# Antibody Fv design against a DUF7344 domain-containing protein

Target, a DUF7344 domain-containing protein (possibly a single domain of it): MQYLVWRVGHAETPIERDPLAAALAAWYRDELGKESADEHQMAVMLHHVLLPKLEDADLIDRTPAGISPTQLTEQVVPVLRGRFDGGSYDRNDGGTS

Starting Fv: VH: QVQLVQSGAEVKKPGSSVKVSCKASGGRNSSNLISWVRQAPGQGLEWMGWILSVIGKTNYAQKFQGRVIITADESSNTAYMELNSLKSEDTAVYYCAKAERLYDPGSSSYTYGALAIWGQGTMVTVSS VL: DIVLTQTPLSLPVSLGDQASISCRSSQSVVDSDGINYVHWYLQKPGQSPKLLIYKISNRFSGVPDRFSGSGSGTDFTLKISRVEAEDLGVYFCSQYSKGFILTFGAGTKLELK

Predicted starting complex, target first:
């Protein structure tokens, strides 16, 4: 969830679902050692579970142009910043719940 | 209409810990951004930290870093604030409060950060 | 962290008076998003705080139009055009800024003379 919010918040333009699913699958393979992470499975998970939860929490907007950040996203991204830009020390920061 | 209901008053000894609960009821936790704010007797309001439970992210005031742990249980719509190594100066009423998505006509958009919904408060007394 | 200084700390009034409460921040307002989020709360005796004004000048739902907020830069003001008995209590300003960090002013007690 935190990676997804960070990725949407750093996008210069709205992101379409399939590119976002690819980014998420690549992140799982790279950071979590999930060699079997599948873009199609990620796209299904995004569409049915992850994006609805984030939209309901006002952390994304789904528009005809794609998935875009909200003002809440922009306010929390700075707190996430060190976690996903290559900093390994941030992996244990506030990820519990 | 969302309501926040907190656990009851507690009396604690110095050096112990307290865990206060905050249950959201009467609606969904749409923003799920919960702040904890305390107020010592006769004093002002002091922000302790927040949790954004949908992503599991917390942020703490520097004063409480290392002593406060804010968590949430999504299945029960309940947030928790745990304060460790209690001292007499931790005697206060502890509030949970929920930020709301509020329309701003000046920017024709929505804003966050205003604490629109408050729990009833939980008195924590630290004495020998 | 940003310090909010409220003046006065105590404001004795008669009912029907105009009241004015000041909130000054220790740092300049940034034109982008975070620092312009000054909010006002009222805490009546024995109650939790309640939101009055959000983002400088917007009245929250159910707040009478005798309450108004204004300000820019480091100086913010809450005004009550005609004080009523239900307006008595302690007023707090607050803001959030970089890293979504909240701070509160010390409070202003609005009380009868």
């Amino acid at each position: 969830m935190q990676y997804l919010v960070w990725r949407v918040g750093h996008a210069e333009t709205p992101i379409e679902r399939d590119p976002l699913a690819a980014a998420l699958a690549a992140w799982y393979r790279d950071e979590l050692g999930k060699e079997s992470a599948d873009e199609h499975q990620m796209a299904v998970m995004l569409h049915h579970v992850l994006l609805p939860k984030l939209e309901d929490a006002d952390l994304i907007d789904r528009t005809p142009a794609g998935i875009s950040p909200t003002q809440l996203t922009e306010q929390v991204v700075p707190v996430l910043r060190g976690r996903f830009d290559g900093g390994s020390y941030d992996r244990n920061d506030g990820g519990t719940s | 209409q969302v309501q926040l209901v907190q656990s009851g008053a507690e009396v604690k000894k110095p050096g112990s810990s307290v865990k206060v609960s905050c249950k959201a009821s009467g609606g969904r936790n749409s923003s799920n951004l919960i702040s904890w704010v305390r107020q010592a007797p006769g004093q002002g309001l002091e922000w302790m930290g927040w949790i954004l439970s949908v992503i599991g992210k917390t942020n703490y005031a520097q004063k409480f870093q290392g002593r406060v742990i804010i968590t949430a249980d999504e299945s029960s719509n309940t947030a928790y604030m745990e304060l460790n190594s209690l001292k007499s100066e931790d005697t206060a009423v502890y509030y949970c409060a929920k930020a709301e998505r509020l329309y701003d006509p000046g920017s024709s958009s929505y804003t966050y950060g205003a604490l629109a919904i408050w729990g009833q408060g939980t008195m924590v007394t630290v004495s020998s | 962290d940003i310090v909010l200084t409220q003046t006065p700390l105590s404001l004795p009034v008669s009912l029907g008076d105009q009241a004015s409460i000041s909130c000054r921040s220790s740092q300049s307002v940034v034109d982008s998003d975070g620092i312009n989020y000054v909010h006002w709360y009222l805490q009546k005796p024995g109650q939790s705080p309640k939101l009055l004004i959000y983002k400088i000048s917007n009245r929250f739902s159910g707040v009478p139009d005798r309450f108004s907020g204004s300000g820019s830069g480091t100086d913010f003001t809450l005004k009550i055009s005609r004080v009523e008995a239900e307006d008595l209590g302690v007023y707090f300003c607050s803001q959030y800024s970089k890293g979504f960090i909240l701070t509160f002013g010390a409070g202003t007690k609005l009380e009868l003379k």

The site comprised helical target residues at Q2 and V5, around K53 to A57 and between Q71 and L80, together with loop residues such as M1, D58 and L59. In the starting model, CDR-H2 covered a hydrophobic patch that included L59, V76, V79 and L80, while CDR-H1, CDR-H3 and the light chain met its polar borders.

All structures and binding effects described here were computed, not measured. Antibody residues are marked HC (heavy chain) or LC (light chain) and numbered sequentially along each chain; unmarked residues belong to the target. Each mutant was built on, and compared with, the best design up to that point, called the reference.

1. Against the reference, the HC S30M, HC K57W mutant lost on predicted affinity. HC S30 in CDR-H1 had made a backbone hydrogen bond to A57, which methionine did not keep. In CDR-H2, tryptophan exchanged lysine's contact with V79 for Q2, V5, V76 and V77, while HC L52 lost V76. The large ring may have displaced its neighbours, although the lost hydrogen bond could also be responsible.

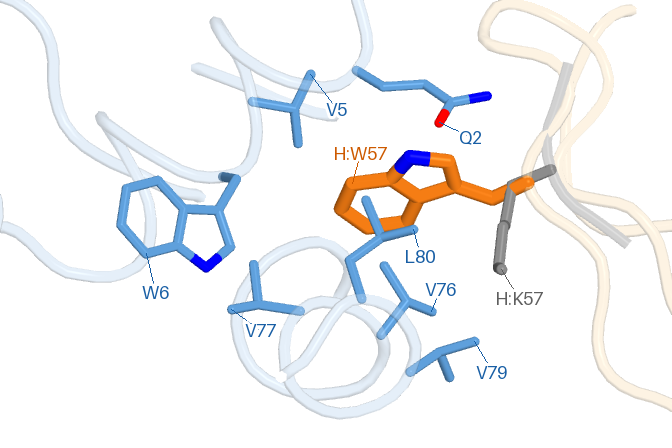
HC K57W near target Q2, V5, V76, V77, V79 and L80, with the old side chain gray, the new one orange and target residues blue. These views use one predicted model apiece and draw its polar contacts as dashes; the text goes by what most predictions agree on, which may be fewer bonds.

2. HC I55Q with HC R101Y worsened predicted binding. HC I55 in CDR-H2 had rested on M1 and Q2, and HC R101 in CDR-H3 on D58. The antibody took a different pose, with the glutamine on M45 and the tyrosine on H40. Losing a hydrophobic anchor may have unseated it, but the two replacements could not be separated.

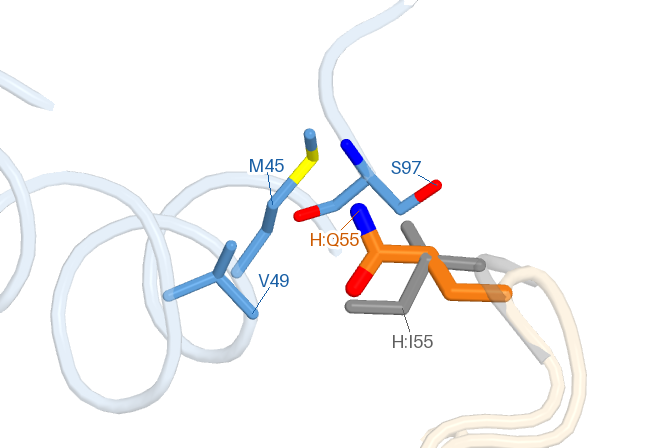
HC I55Q with target M45, V49 and S97, the old binder laid onto the new pose.

3. For HC G56D with LC D33K, the prediction was improved binding. HC position 56 only grazed Q2 as either residue. In CDR-L1, LC D33 had no stable partner, whereas lysine formed a salt bridge with target E74. Reversing the charge near an acidic residue was the likeliest explanation, though it was not tested alone. Both replacements entered the reference.

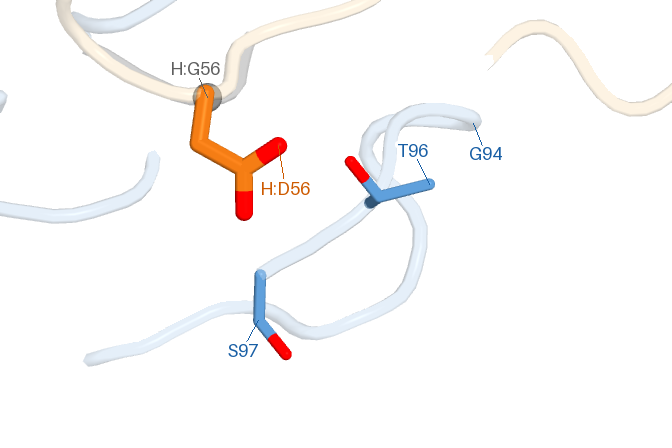
HC G56D with target G94, T96 and S97.

4. Introducing HC R28S and HC T58A gave no real shift in predicted binding. Serine gave up the salt bridge from HC R28 to D56, and HC position 58 had no lasting contact before or after. That bridge appeared dispensable, as exposed ion pairs often are. The reference was kept.

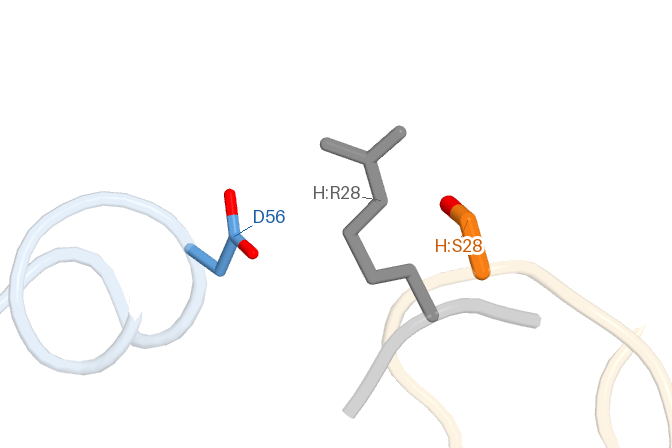
HC R28S with target D56.

5. The HC W50M, LC G99N mutant fell behind the reference on predicted affinity. HC W50 in CDR-H2 had lain against V79, and methionine made no consistent contact. LC position 99 in CDR-L3 stayed at the fringe of the site. Loss of the broad ring over V79 seemed the more probable cause.

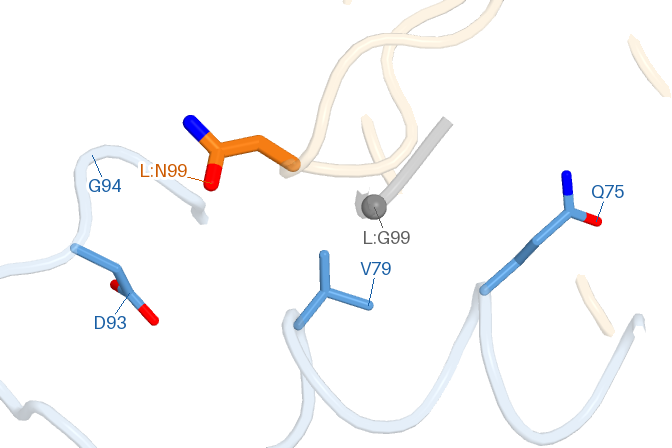
LC G99N with target Q75, V79, D93 and G94.

6. Combining HC K57L and LC Y96Q strengthened predicted binding. Leucine covered V79 and L80 as lysine had, but without bringing a charge to a hydrophobic surface. Nearby, HC I55 reached V5 and HC N59 reached V79. In CDR-L3, glutamine gave up the tyrosine's hydrogen bond and packing with Q75, so the gain plausibly came from the leucine. This pair was carried forward.

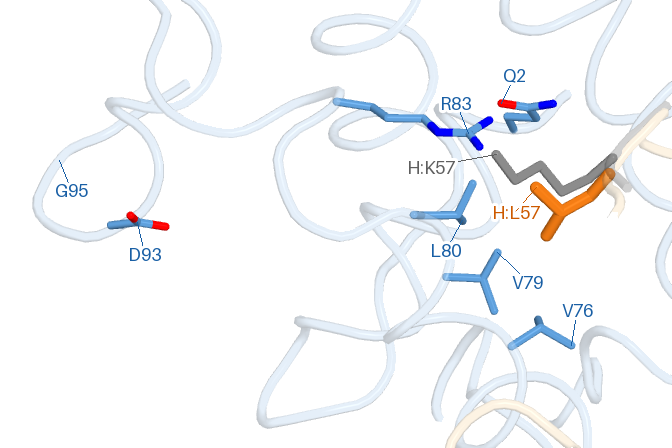
HC K57L with target Q2, V76, V79, L80, R83, D93 and G95.

7. With LC I35T and LC Y37S, predicted binding was about unchanged. Serine lost the hydrogen bonds from LC Y37 to Q71 and Q75. At LC position 35, where isoleucine had only brushed Q71, threonine lay against Q75 and made a backbone hydrogen bond to it. These CDR-L1 changes may have offset each other, and neither was retained.

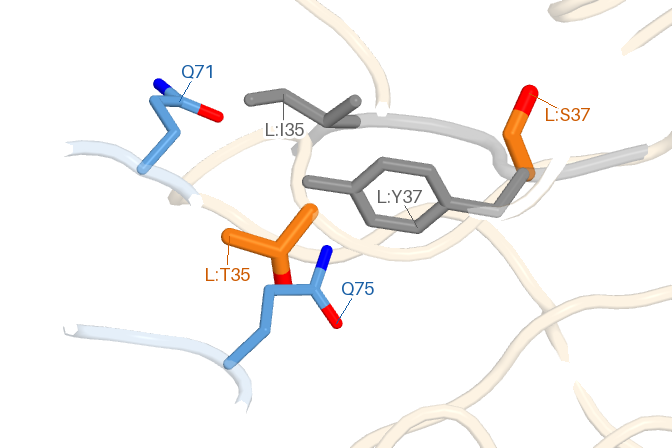
LC I35T and LC Y37S with target Q71 and Q75, the old binder laid onto the new pose.

8. Making HC S31T and HC L57N brought a decline in predicted binding. HC S31 had little contact with A57 to lose. Asparagine at HC position 57 kept L80 but lost V79, while HC W50 left V76 and HC I55 left V5. A polar amide probably suited this hydrophobic patch less well than leucine.

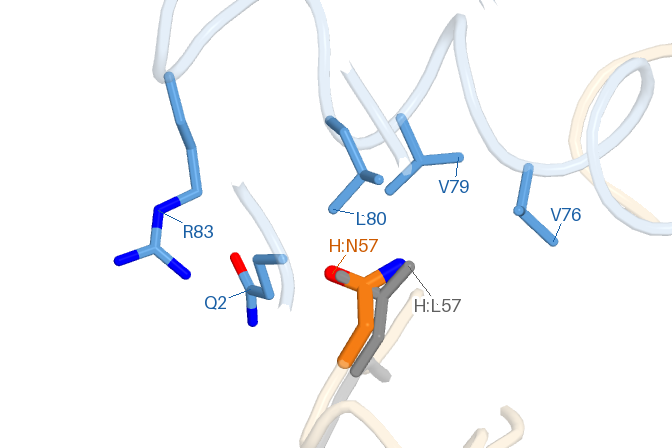
HC L57N with target Q2, V76, V79, L80 and R83.

9. The HC L52I, LC S97L mutant tied with the reference on predicted affinity. Isoleucine sat more loosely on L59 and V76 than leucine had, and the new LC leucine only skimmed Q75. HC I55 picked up L59 and HC N29 bonded to the D56 backbone, perhaps compensating. The reference stood.

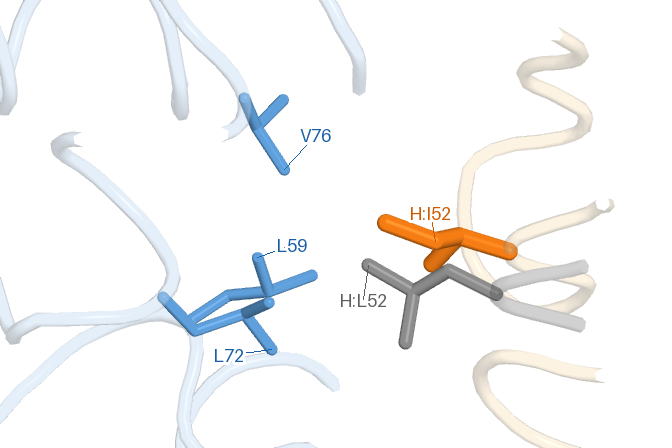
HC L52I with target L59, L72 and V76.

10. Pairing HC I55W with LC F100N made predicted binding far worse. Tryptophan reached L59 but lost isoleucine's contact with M1 and its backbone hydrogen bond to Q2. LC F100 in CDR-L3 had covered L72, Q75 and V76, whereas asparagine scarcely met Q75. The HC D56 backbone bond to Q2 and the framework HC E74 salt bridge to K53 also disappeared. Excess bulk at one position and lost hydrophobic cover at the other could both have contributed.

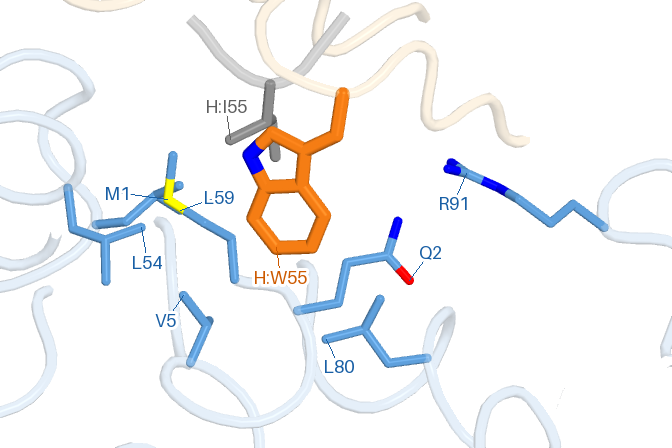
HC I55W with target M1, Q2, V5, L54, L59, L80 and R91.

11. For HC N59L with HC R101N, binding was predicted to stay level. Leucine kept asparagine's contact with V79 and added T96. HC N101 lost the arginine's salt bridge and packing with D58. Either that bridge was worth little or the leucine made up for it, and the pair was not adopted.

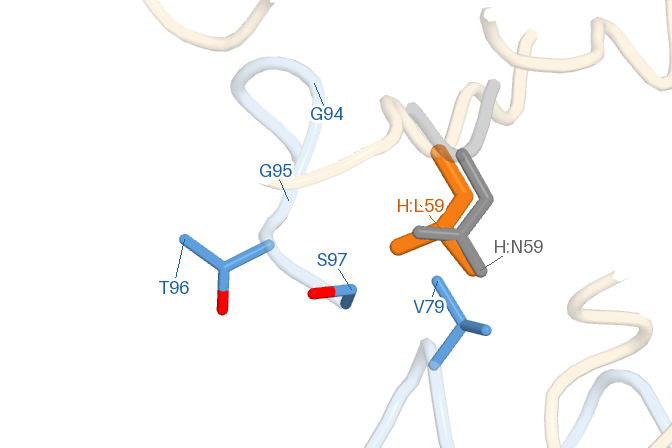
HC N59L with target V79, G94, G95, T96 and S97.

12. Introducing HC Y112S and LC Y37V left predicted binding much as it was. HC Y112 in CDR-H3 had lain across D58, Q71 and L72; serine instead made a hydrogen bond to D58 and a backbone one to Q71. Valine lost the LC Y37 bonds to Q71 and Q75, but HC T111 found Q71, LC S32 found target E74 and HC R101 found D61. This polar edge seemed able to change partners. The reference remained.

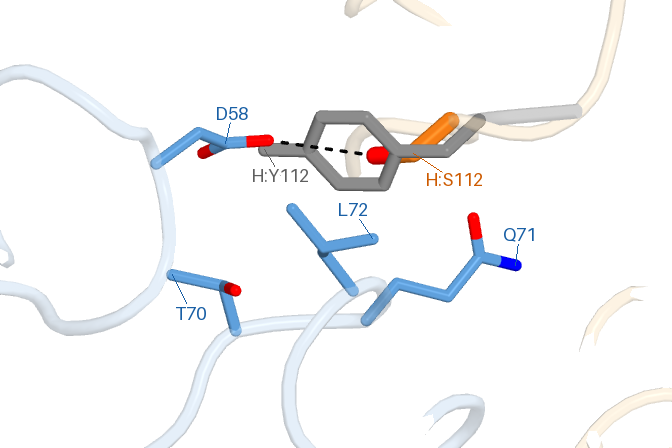
HC Y112S with target D58, T70, Q71 and L72.

13. The HC Y112V, LC Q96M mutant matched the reference on predicted affinity. Valine lost the tyrosine's packing and made a backbone hydrogen bond to Q71, while methionine settled on Q75, which glutamine had hardly reached. The aromatic ring again looked replaceable. Neither change was kept.

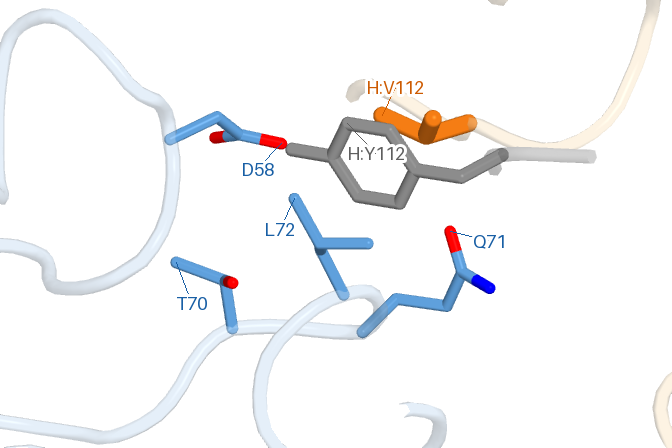
HC Y112V with target D58, T70, Q71 and L72.

14. HC N29A with LC K98Q had little effect on predicted binding. Alanine removed a marginal CDR-H1 contact with D56, and glutamine lay on P78 as lysine had. Removing a positive charge near R81 might have been expected to help, but no benefit showed and the reference was kept.

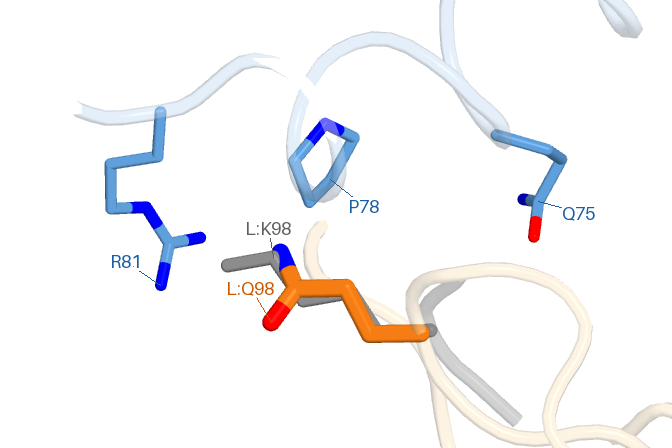
LC K98Q with target Q75, P78 and R81.

15. With HC Y112R and LC G99F, the prediction was roughly unchanged binding. Arginine kept the contact with L72, formed a salt bridge with D58 and made a backbone bond to Q71. Phenylalanine reached P78, where glycine had only skirted Q75 and V79. The new contacts did not translate into a gain, and the mutant was set aside.

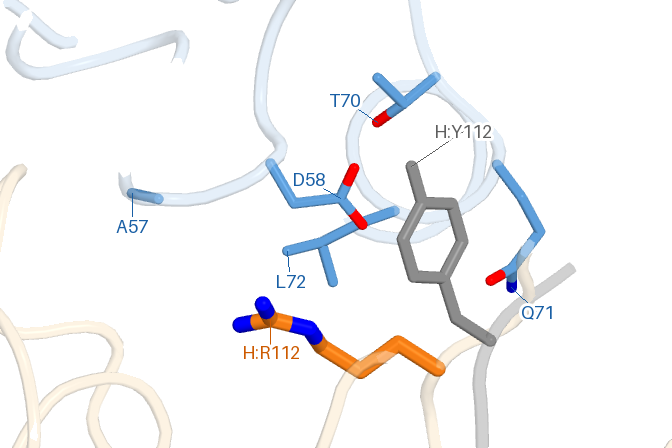
HC Y112R with target A57, D58, T70, Q71 and L72.

16. Introducing HC L57Y and HC N59I caused a large drop in predicted binding. Tyrosine kept V79 and L80, extended to Q2, R83 and N92, and hydrogen-bonded to the V79 backbone. However, HC W50 lost V76 and V79, and HC I55 lost V5. Isoleucine kept asparagine's contact with V79. As with tryptophan, a large ring at HC position 57 may have pushed its neighbours off the patch, though a role for the isoleucine was not excluded.

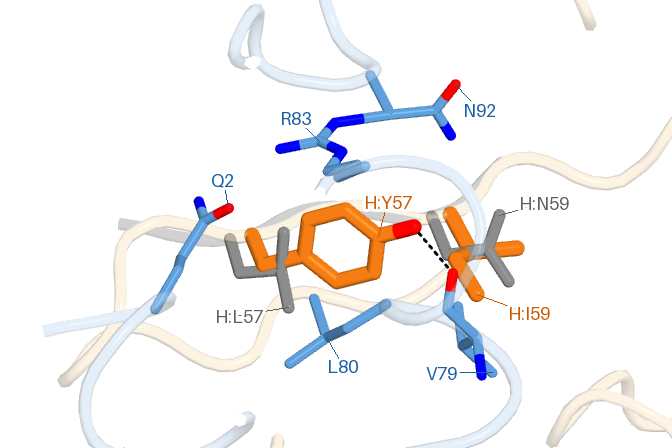
HC L57Y and HC N59I with target Q2, V79, L80, R83 and N92, the old binder laid onto the new pose.

17. Against the reference, the LC K33R, LC F100M mutant won on predicted affinity. LC K33 no longer held a stable contact in the reference model, whereas arginine formed a salt bridge with target E74 and a hydrogen bond to Q71. Methionine kept Q75 but gave up phenylalanine's contacts with L72 and V76. Arginine's reach and its ability to engage neighbouring polar groups together offered the simpler explanation, without being isolated. Both replacements were kept.

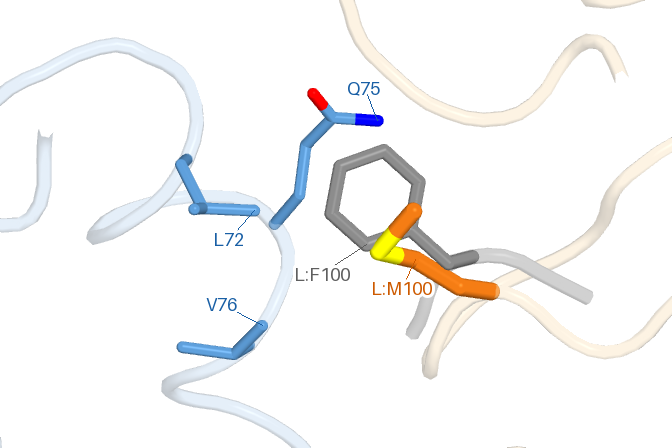
LC F100M with target L72, Q75 and V76.

Mutant 17 was the best design overall, differing from the start by HC G56D, HC K57L, LC D33R, LC Y96Q and LC F100M. It was predicted to bind far better than the starting Fv, with moderate confidence in the modelled interface.

Final Fv: VH: QVQLVQSGAEVKKPGSSVKVSCKASGGRNSSNLISWVRQAPGQGLEWMGWILSVIDLTNYAQKFQGRVIITADESSNTAYMELNSLKSEDTAVYYCAKAERLYDPGSSSYTYGALAIWGQGTMVTVSS VL: DIVLTQTPLSLPVSLGDQASISCRSSQSVVDSRGINYVHWYLQKPGQSPKLLIYKISNRFSGVPDRFSGSGSGTDFTLKISRVEAEDLGVYFCSQQSKGMILTFGAGTKLELK

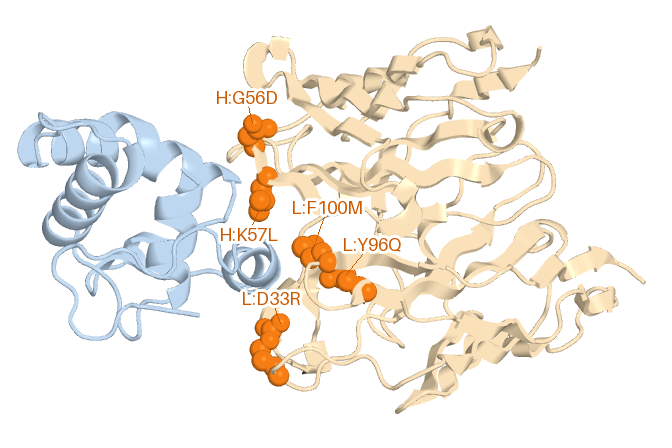
The final complex, with the target pale blue, the binder pale orange and side chains that differ from the start as orange spheres.

The predictions favored a closely fitted hydrophobic CDR-H2: HC W50 on V79, leucine or isoleucine at HC position 52 by L59 and V76, HC V54 on K53 and A57, HC I55 on M1, Q2, V5 and L59, and HC L57 on V79 and L80. On the light chain they favored a positive residue at LC position 33, preferably arginine, facing target E74 and Q71, and methionine or phenylalanine at LC position 100 against Q75. HC positions 28 and 112 and LC position 37 tolerated change, and extra contacts around the rim did not reliably help.

Because replacements came in pairs, these preferences remained inferences. The predictions argued against large aromatic or polar side chains at HC positions 55 and 57, against giving up the HC W50 ring, and against a short polar residue at LC position 100.